Mutating an antibody Fv against a Paenibacillus HxlR family regulator

The target was a DNA-binding HxlR family transcriptional regulator from an unclassified Paenibacillus.

Target sequence (residues named without a prefix): MYCAKSQTKFEKAMAIISTRWCVLIVYQLLLGPRRFSEIESAIHISSRLLTERLKYLEHEGIVKHDWMRYSLTKKGLAMEDTIRNIENWAIN

Starting Fv (heavy chain H: and light chain L:, each numbered sequentially): VH: QVQLLQGGAGLLKPSETLSLTCAVYGGSFGSYVYSWIRQPPGKGLEWIGEIHANGITSYNPSLESRISISVDTSKNQVFLRVRFVTAADTAVYFCSGSNIDDDPDLDPDIWGQGTMVTVSS VL: DIVMTQSPLSLPVTPGEPASISCRSSQSLVEADNRQMLVWYLQKPGQAPHLLIYLASERASGVPGRFSGSGSGTDFTLKISRVEVEDVGVYYCMQPKQLPETFGQGTKLEIK

Modelled complex:
Amino acid sequence: MYCAKSQTKFEKAMAIISTRWCVLIVYQLLLGPRRFSEIESAIHISSRLLTERLKYLEHEGIVKHDWMRYSLTKKGLAMEDTIRNIENWAIN
Amino acid sequence: QVQLLQGGAGLLKPSETLSLTCAVYGGSFGSYVYSWIRQPPGKGLEWIGEIHANGITSYNPSLESRISISVDTSKNQVFLRVRFVTAADTAVYFCSGSNIDDDPDLDPDIWGQGTMVTVSS
Amino acid sequence: DIVMTQSPLSLPVTPGEPASISCRSSQSLVEADNRQMLVWYLQKPGQAPHLLIYLASERASGVPGRFSGSGSGTDFTLKISRVEVEDVGVYYCMQPKQLPETFGQGTKLEIK
Repeated sequence: MYCAKSQTKFEKAMAIISTRWCVLIVYQLLLGPRRFSEIESAIHISSRLLTERLKYLEHEGIVKHDWMRYSLTKKGLAMEDTIRNIENWAIN
Repeated sequence: QVQLLQGGAGLLKPSETLSLTCAVYGGSFGSYVYSWIRQPPGKGLEWIGEIHANGITSYNPSLESRISISVDTSKNQVFLRVRFVTAADTAVYFCSGSNIDDDPDLDPDIWGQGTMVTVSS
Repeated sequence: DIVMTQSPLSLPVTPGEPASISCRSSQSLVEADNRQMLVWYLQKPGQAPHLLIYLASERASGVPGRFSGSGSGTDFTLKISRVEVEDVGVYYCMQPKQLPETFGQGTKLEIK
């Protein structure tokens, strides 16, 4: 019988980073609050997939939204340095 | 409670630059996206553009070549500049804020009192 | 740009009577998550606009229950079940779904 074990903090972080589009959505929201249509057009993601990814990120406490716009939580904003370092590493 | 107080020029000649200020009182400057909206006398409302506290803007394409919106986060102020004004720019100019934090203690929708701007013909 | 068309543009009403204002958009205001991206504002004489209804049907805080919004897609309605004297002003629909944000022409509600 396999005993399920709780995810570590690192495993949770890697699940977010390895899920396609999630880092790109966060990267877009580093620009500031964005309407659904603004995110959709900027990263060329389907509406259905964007809806699913935003719900996932909200559940993880990374994204919040009011009735109009999505924005990053404090947890989401804390990813900025990590995302910038990934960007710099990939360019260099 | 968060309030918007407007200031700036009221009477201009053609080709001058319109400069308007919107001061944010009551804290929570970063909790709103700020917009400029104008209303010609006796007419409807036109969205000019918006800005977040981090300086990122979106503009109405019809005005984009002539406008700039900026913030001074140290003074909690939002600015509108409109270059090369004509009589068609005569309007009441409003600043407004849309709450992005969904905080029940913050008004979801706040508006300044409006500034009448007249461009002589 | 999404064009917002209101009717009627002028609406004289006797206090106590119902009122109804129509707003039609040139494109669907439905987001992929089924939110209806339609807003109603009231601009009382000499004042800035203030929010009445968002998401087509949700009353903003402090808005009396006699105001209601309905509709979907491209067709929306604001209803006032019994008009009061303080309801006079110009009513605007607005869409925040797609930039630029756009407003209807306004419906001026006045007392007969």

All structures and binding effects described here were predicted by computer, and none was measured in a laboratory.

The first mutant carried L:R35Y+L:L99V. The predicted outcome for binding was an improvement. In CDR-L1, arginine had hydrogen-bonded to the W67 backbone, whereas tyrosine lay against E58 and H65 and hydrogen-bonded to E58. In CDR-L3, the smaller valine kept leucine's contact with target R35 but lost E38, which gained a hydrogen bond from H:S58. Either mutation could have been responsible, and this mutant became the parent.

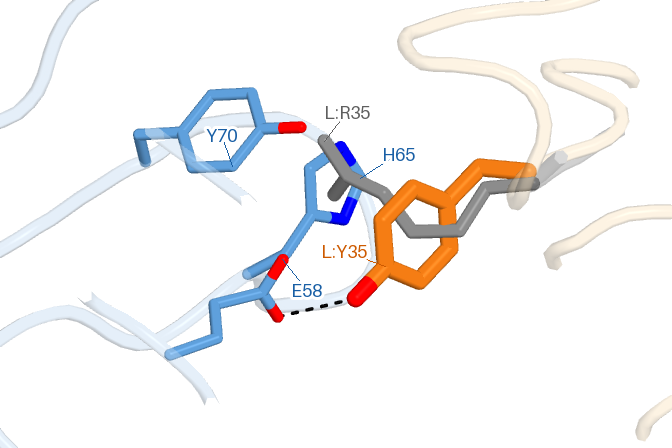
L:R35Y near E58, H65 and Y70, with the old binder laid onto the new pose, the old side chain gray, the new one orange and target residues blue. Dashes in these pictures mark polar contacts in a single prediction; the text counts only contacts that most of the models share.

The computed outcome of H:E50P+H:D102S was a large loss of binding. H:E50 in CDR-H2 had formed salt bridges with R35 and R69, and H:D102 in CDR-H3 with K64. The mutant could not be placed reliably on the target. Proline removes the charge facing those arginines and may distort the backbone, although its effect was not isolated.

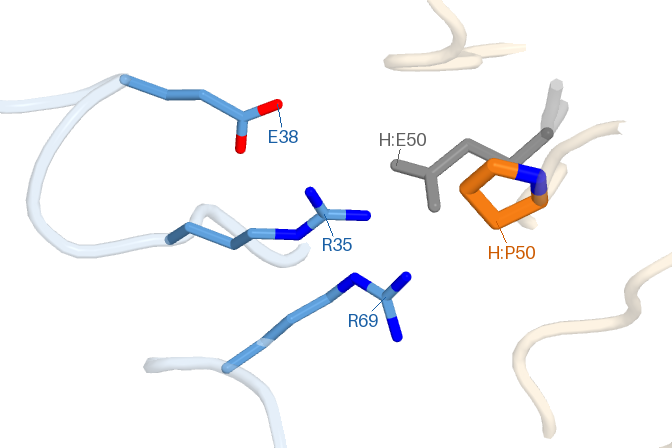
H:E50P beside target R35, E38 and R69.

The model suggested that H:S98G+L:Y54F+L:L55V left affinity lower than before. H:S98 in CDR-H3 had touched W67 and hydrogen-bonded to R69, and glycine, lacking a side chain, did neither. Framework L:F54 and CDR-L2 L:V55 still met W67, as their predecessors had. Together, the smaller residues may have held this tryptophan less snugly.

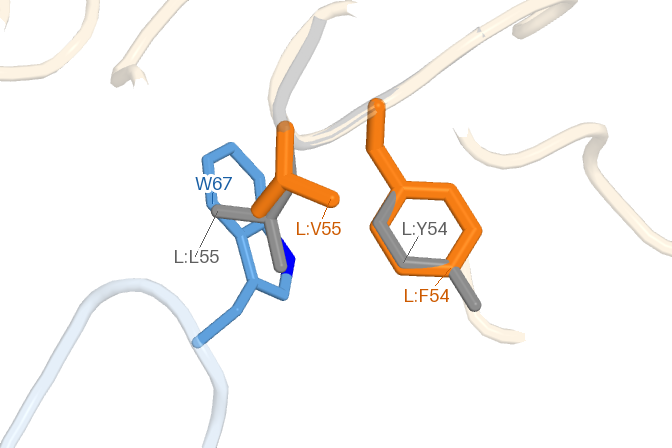
L:Y54F+L:L55V around W67, with the old binder overlaid on the new pose.

With L:A32E+L:Y54L, the modelled interaction was severely undermined. L:A32 in CDR-L1 had rested against F36, and L:Y54 against W67. No dependable complex emerged, but a charge beside F36 or the loss of an aromatic partner for W67 could each have been costly.

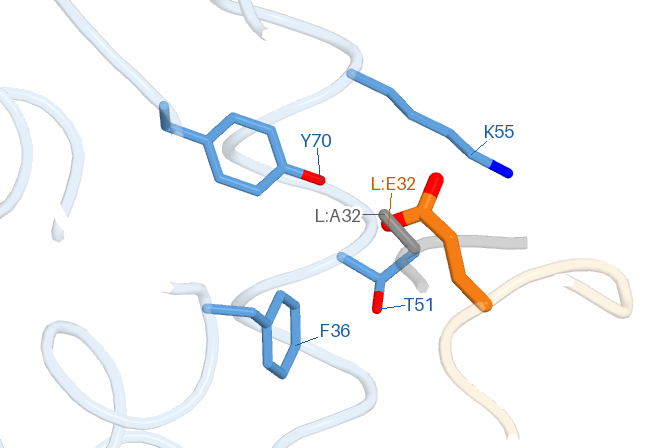
L:A32E with F36, T51, K55 and Y70.

If H:S58D+L:P96V were made, binding would be expected to suffer. In CDR-H2, serine's hydrogen bond to E38 gave way to an aspartate near that same acid, a probable repulsion. In CDR-L3, valine preserved proline's contact with M68 but lost its backbone hydrogen bond to R35.

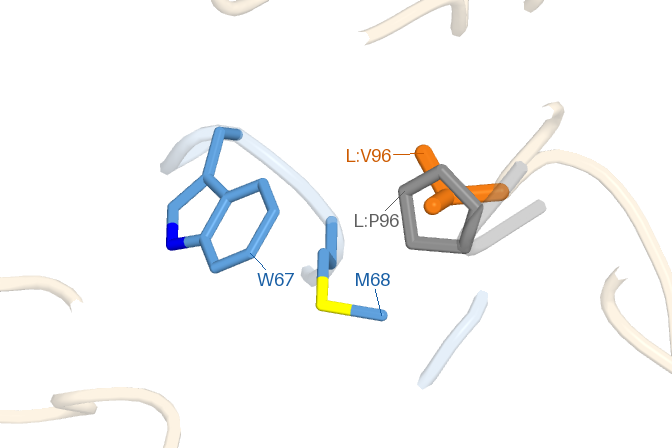
L:P96V next to W67 and M68.

The H:S58R+L:P96E+L:E101Y mutant was predicted to be strongly affinity-reducing. It replaced the serine bonded to E38, the proline touching R35 and M68, and the CDR-L3 glutamate that bridged to R35. Its binding geometry was uncertain, but tyrosine cannot supply that salt bridge, and glutamate seems a poor neighbor for nonpolar M68.

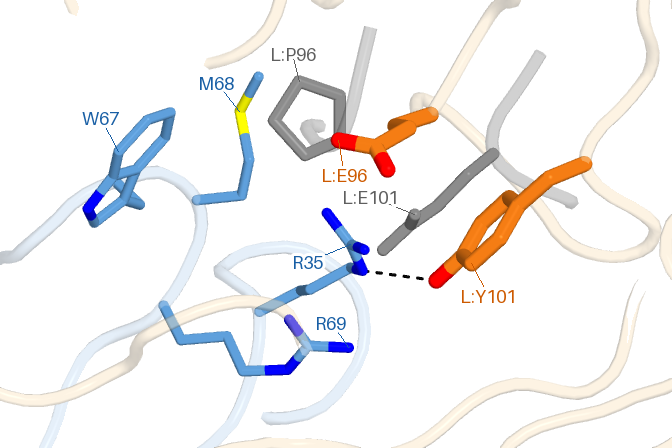
L:P96E+L:E101Y among target R35, W67, M68 and R69.

The next mutations were H:D101S+L:E31D+L:Y35W. Predicted binding declined steeply. H:D101 in CDR-H3 had only grazed K64, while L:E31 in CDR-L1 had contacted F36 and Y70 and hydrogen-bonded to H65. The shorter aspartate might not reach H65, and tryptophan lacks the hydroxyl that tyrosine offered E58, but there was no trustworthy structure to check either idea against.

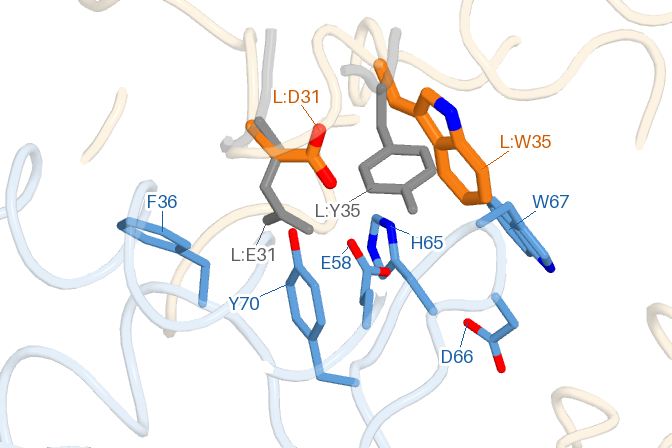
L:E31D+L:Y35W with nearby F36, E58, H65 and Y70.

The outcome of L:P96Q+L:V99H was a major loss of computed binding. Both original CDR-L3 residues had engaged R35, and the proline also touched M68. Larger polar side chains and a less constrained backbone may have spoiled this fit, though the model settled on no clear arrangement.

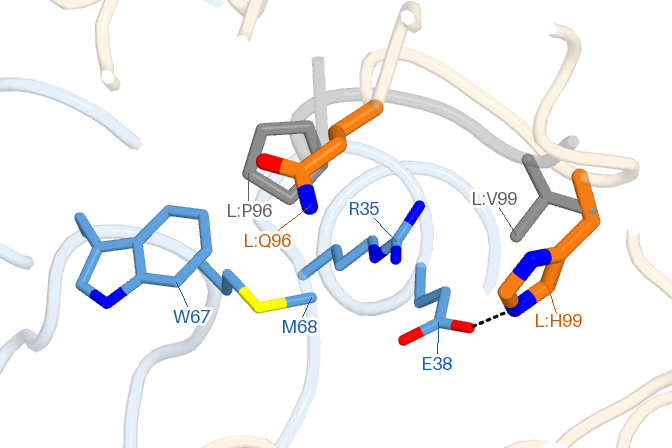
L:P96Q+L:V99H facing target R35, E38, W67 and M68.

According to the model, H:D102S+L:D33E left affinity higher than before. H:S102 stayed against K64 but gave up the salt bridge. In CDR-L1, L:E33 retained aspartate's contact with T51 and salt bridge to K55, with less packing against that lysine. Glutamate's extra reach may have suited the bridge, but the contacts did not clearly explain the gain. This mutant became the parent.

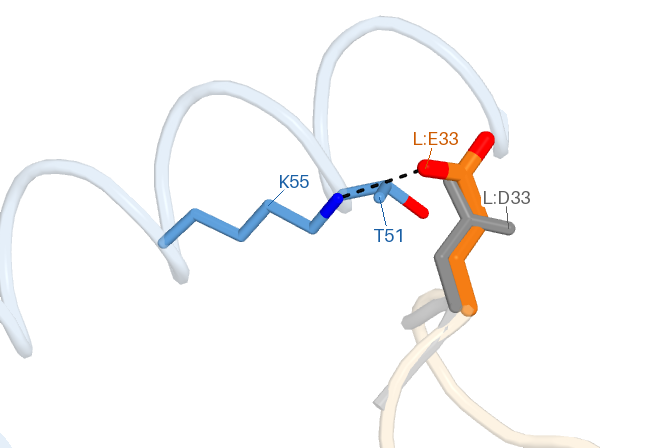
L:D33E alongside T51 and K55.

After H:I56R+L:E33D+L:Y35R, the predicted strength of the interaction was essentially undisturbed. In CDR-H2, arginine kept isoleucine's contact with target L31 and added R34, bringing like charges together. L:D33 lost T51 and K55, while L:R35 traded E58 and H65 for the W67 backbone. New bonds from H:D101 to K64 and H:D103 to the W67 backbone may have compensated. The parent was retained.

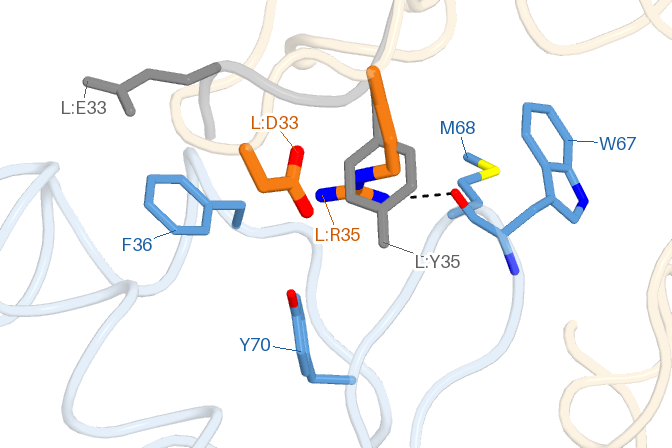
L:E33D+L:Y35R near F36, W67, M68 and Y70, with the old binder overlaid on the new pose.

Were H:S58A+H:S102D introduced, binding would be expected to stay about the same. Alanine lost the hydrogen bond to E38, while aspartate restored the salt bridge to K64. These effects may have cancelled, or both may have been small. Neither mutation was kept.

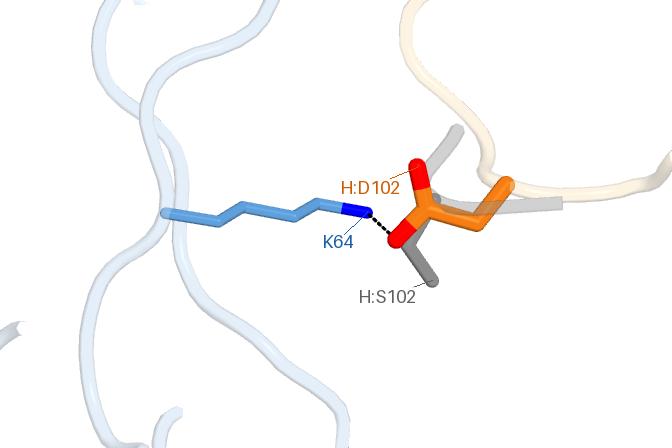
H:S102D beside K64.

In the modelled complex, H:I56Q+H:D109G was an affinity-reducing change. Isoleucine had packed against target L31, whereas polar glutamine only skimmed the loop from L31 to R34. In CDR-H3, glycine lost a marginal contact with W67 and may have loosened the loop, where H:P104 took over from H:S98 against that tryptophan.

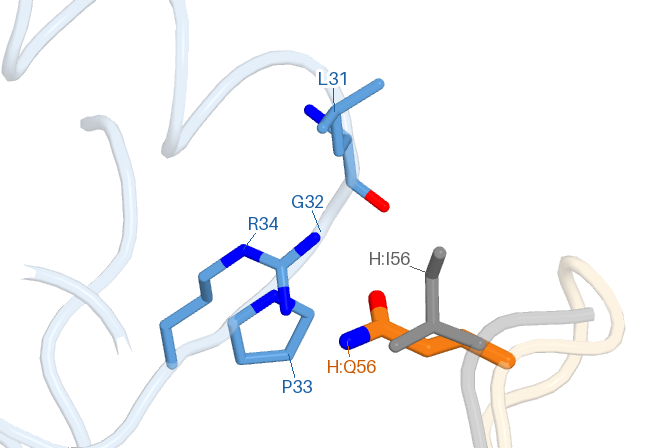
H:I56Q along target L31, G32, P33 and R34.

The parent next received H:S102D+L:Y35R. The result was a decline in predicted binding. This time H:D102 made no lasting contact, and H:D101 paired with K64 instead. L:R35 hydrogen-bonded to Y70 but gave up E58 and H65. Nearby, L:E31 lost its bond to H65, and L:E33 left T51 and sat close to the like-charged E58, suggesting a less favorable CDR-L1 arrangement.

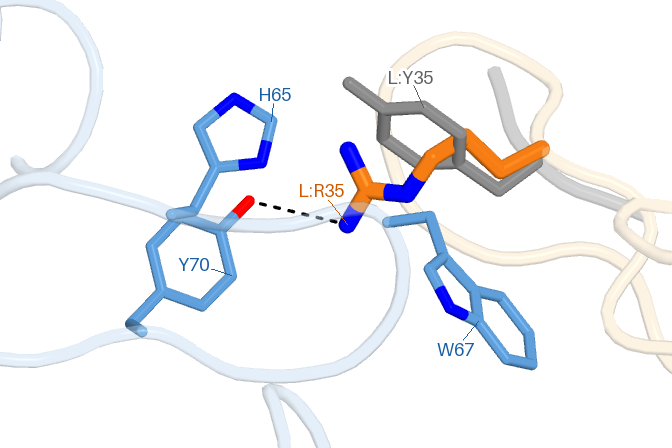
L:Y35R near H65, W67 and Y70, with the old binder overlaid on the new pose.

The computed outcome of H:I56G+H:L106E+L:Y35R was a gain in binding. Glycine surrendered most of the contact with target L31, but H:N54 now hydrogen-bonded to the backbone of target L30, and the H:T57 backbone to R34. Removing the side chain may have let CDR-H2 approach more closely. Neither residue at H:106 in CDR-H3 made steady contact, so its role was unexplained. L:R35 again exchanged E58 and H65 for Y70, as it had in the preceding, poorer mutant. All three mutations passed into the new parent.

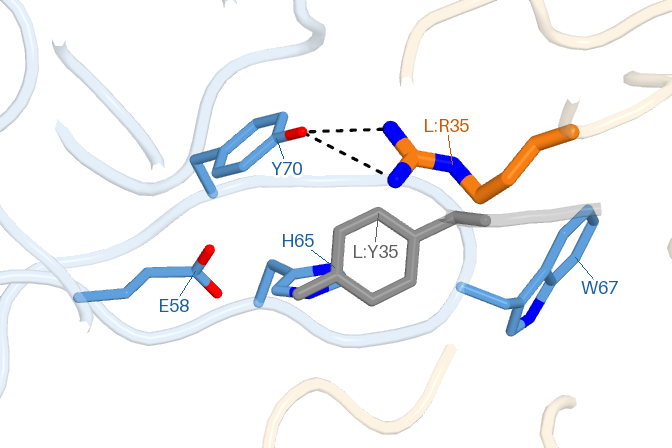
L:Y35R with E58, H65, W67 and Y70.

The model indicated that H:G56L+L:L55I lowered affinity. Leucine reached G32, but the hydrogen bonds from H:N54 and H:T57 disappeared, as did the contact of L:V99 with R35. L:I55 still touched W67. This fitted the idea that bulk at H:56 hinders its neighbors, although the light-chain mutation may have contributed.

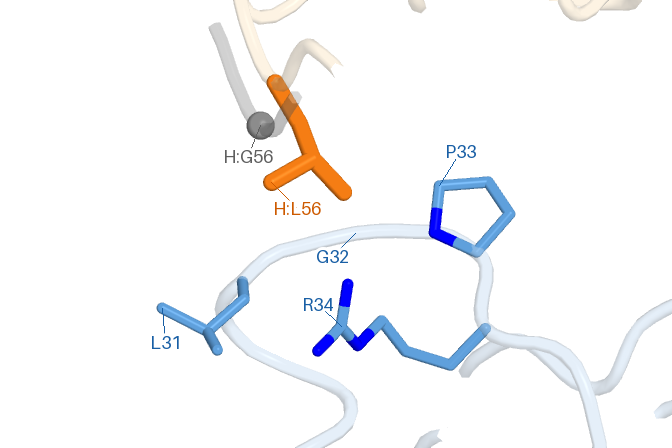
H:G56L against target L31, G32, P33 and R34.

Owing to H:N54R+H:S98Q, the predicted interaction was reinforced. Arginine in CDR-H2 kept the bond to the backbone of target L30, laid its long side chain against target L31 and L77, and formed a salt bridge with E80. In CDR-H3, glutamine hydrogen-bonded to R69, which the shorter serine had only brushed in this parent. H:G56 also gained a backbone-to-backbone hydrogen bond with target L31. Both mutations were kept.

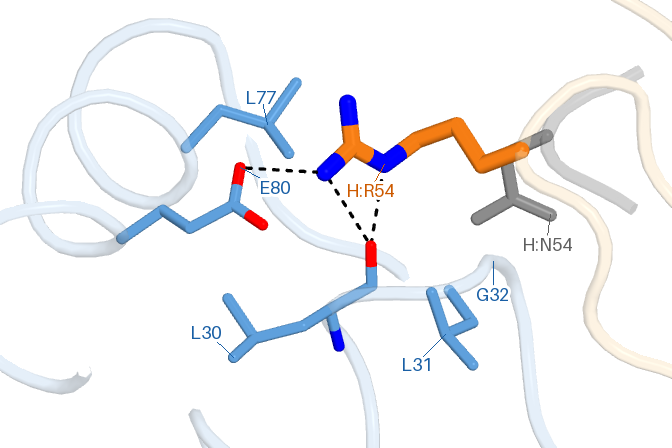
H:N54R among target L30, L31, G32, L77 and E80.

That mutant was the best design overall, with far better predicted binding than the start. Because L:35 had returned to arginine, its net mutations were H:N54R+H:I56G+H:S98Q+H:D102S+H:L106E+L:D33E+L:L99V.

Final sequence: VH: QVQLLQGGAGLLKPSETLSLTCAVYGGSFGSYVYSWIRQPPGKGLEWIGEIHARGGTSYNPSLESRISISVDTSKNQVFLRVRFVTAADTAVYFCSGQNIDSDPDEDPDIWGQGTMVTVSS VL: DIVMTQSPLSLPVTPGEPASISCRSSQSLVEAENRQMLVWYLQKPGQAPHLLIYLASERASGVPGRFSGSGSGTDFTLKISRVEVEDVGVYYCMQPKQVPETFGQGTKLEIK

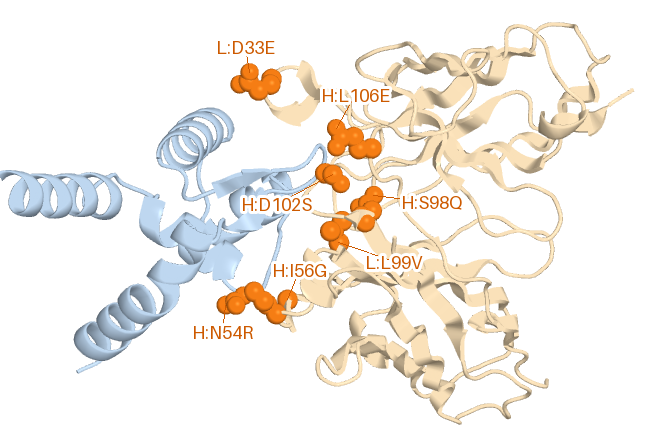
The final complex, with the target pale blue, the binder pale orange and side chains that differ from the start as orange spheres.

Since mutations always came in groups, the preferences of single positions remain inferences. The predictions favored acids facing the target's basic residues: H:E50 at R35 and R69, L:E101 at R35, H:D101 at K64 and L:E33 at K55. Around W67 and M68 they favored aromatic and nonpolar side chains, namely L:M37, L:V39, L:Y54, L:L55 and L:P96, while H:V33, H:H52 and H:I100 covered P33. They also favored glycine at H:56 for a close backbone approach, a long positive side chain at H:54 to reach E80, and a hydrogen-bonding one at H:98 for R69. Either tyrosine or arginine could serve at L:35, depending on the accompanying mutations.

The predictions disfavored mutants that removed the acids facing R35, added acids beside F36 or E38, replaced L:P96, trimmed the side chains around W67, or restored bulk at H:56 once its neighbors had formed their hydrogen bonds.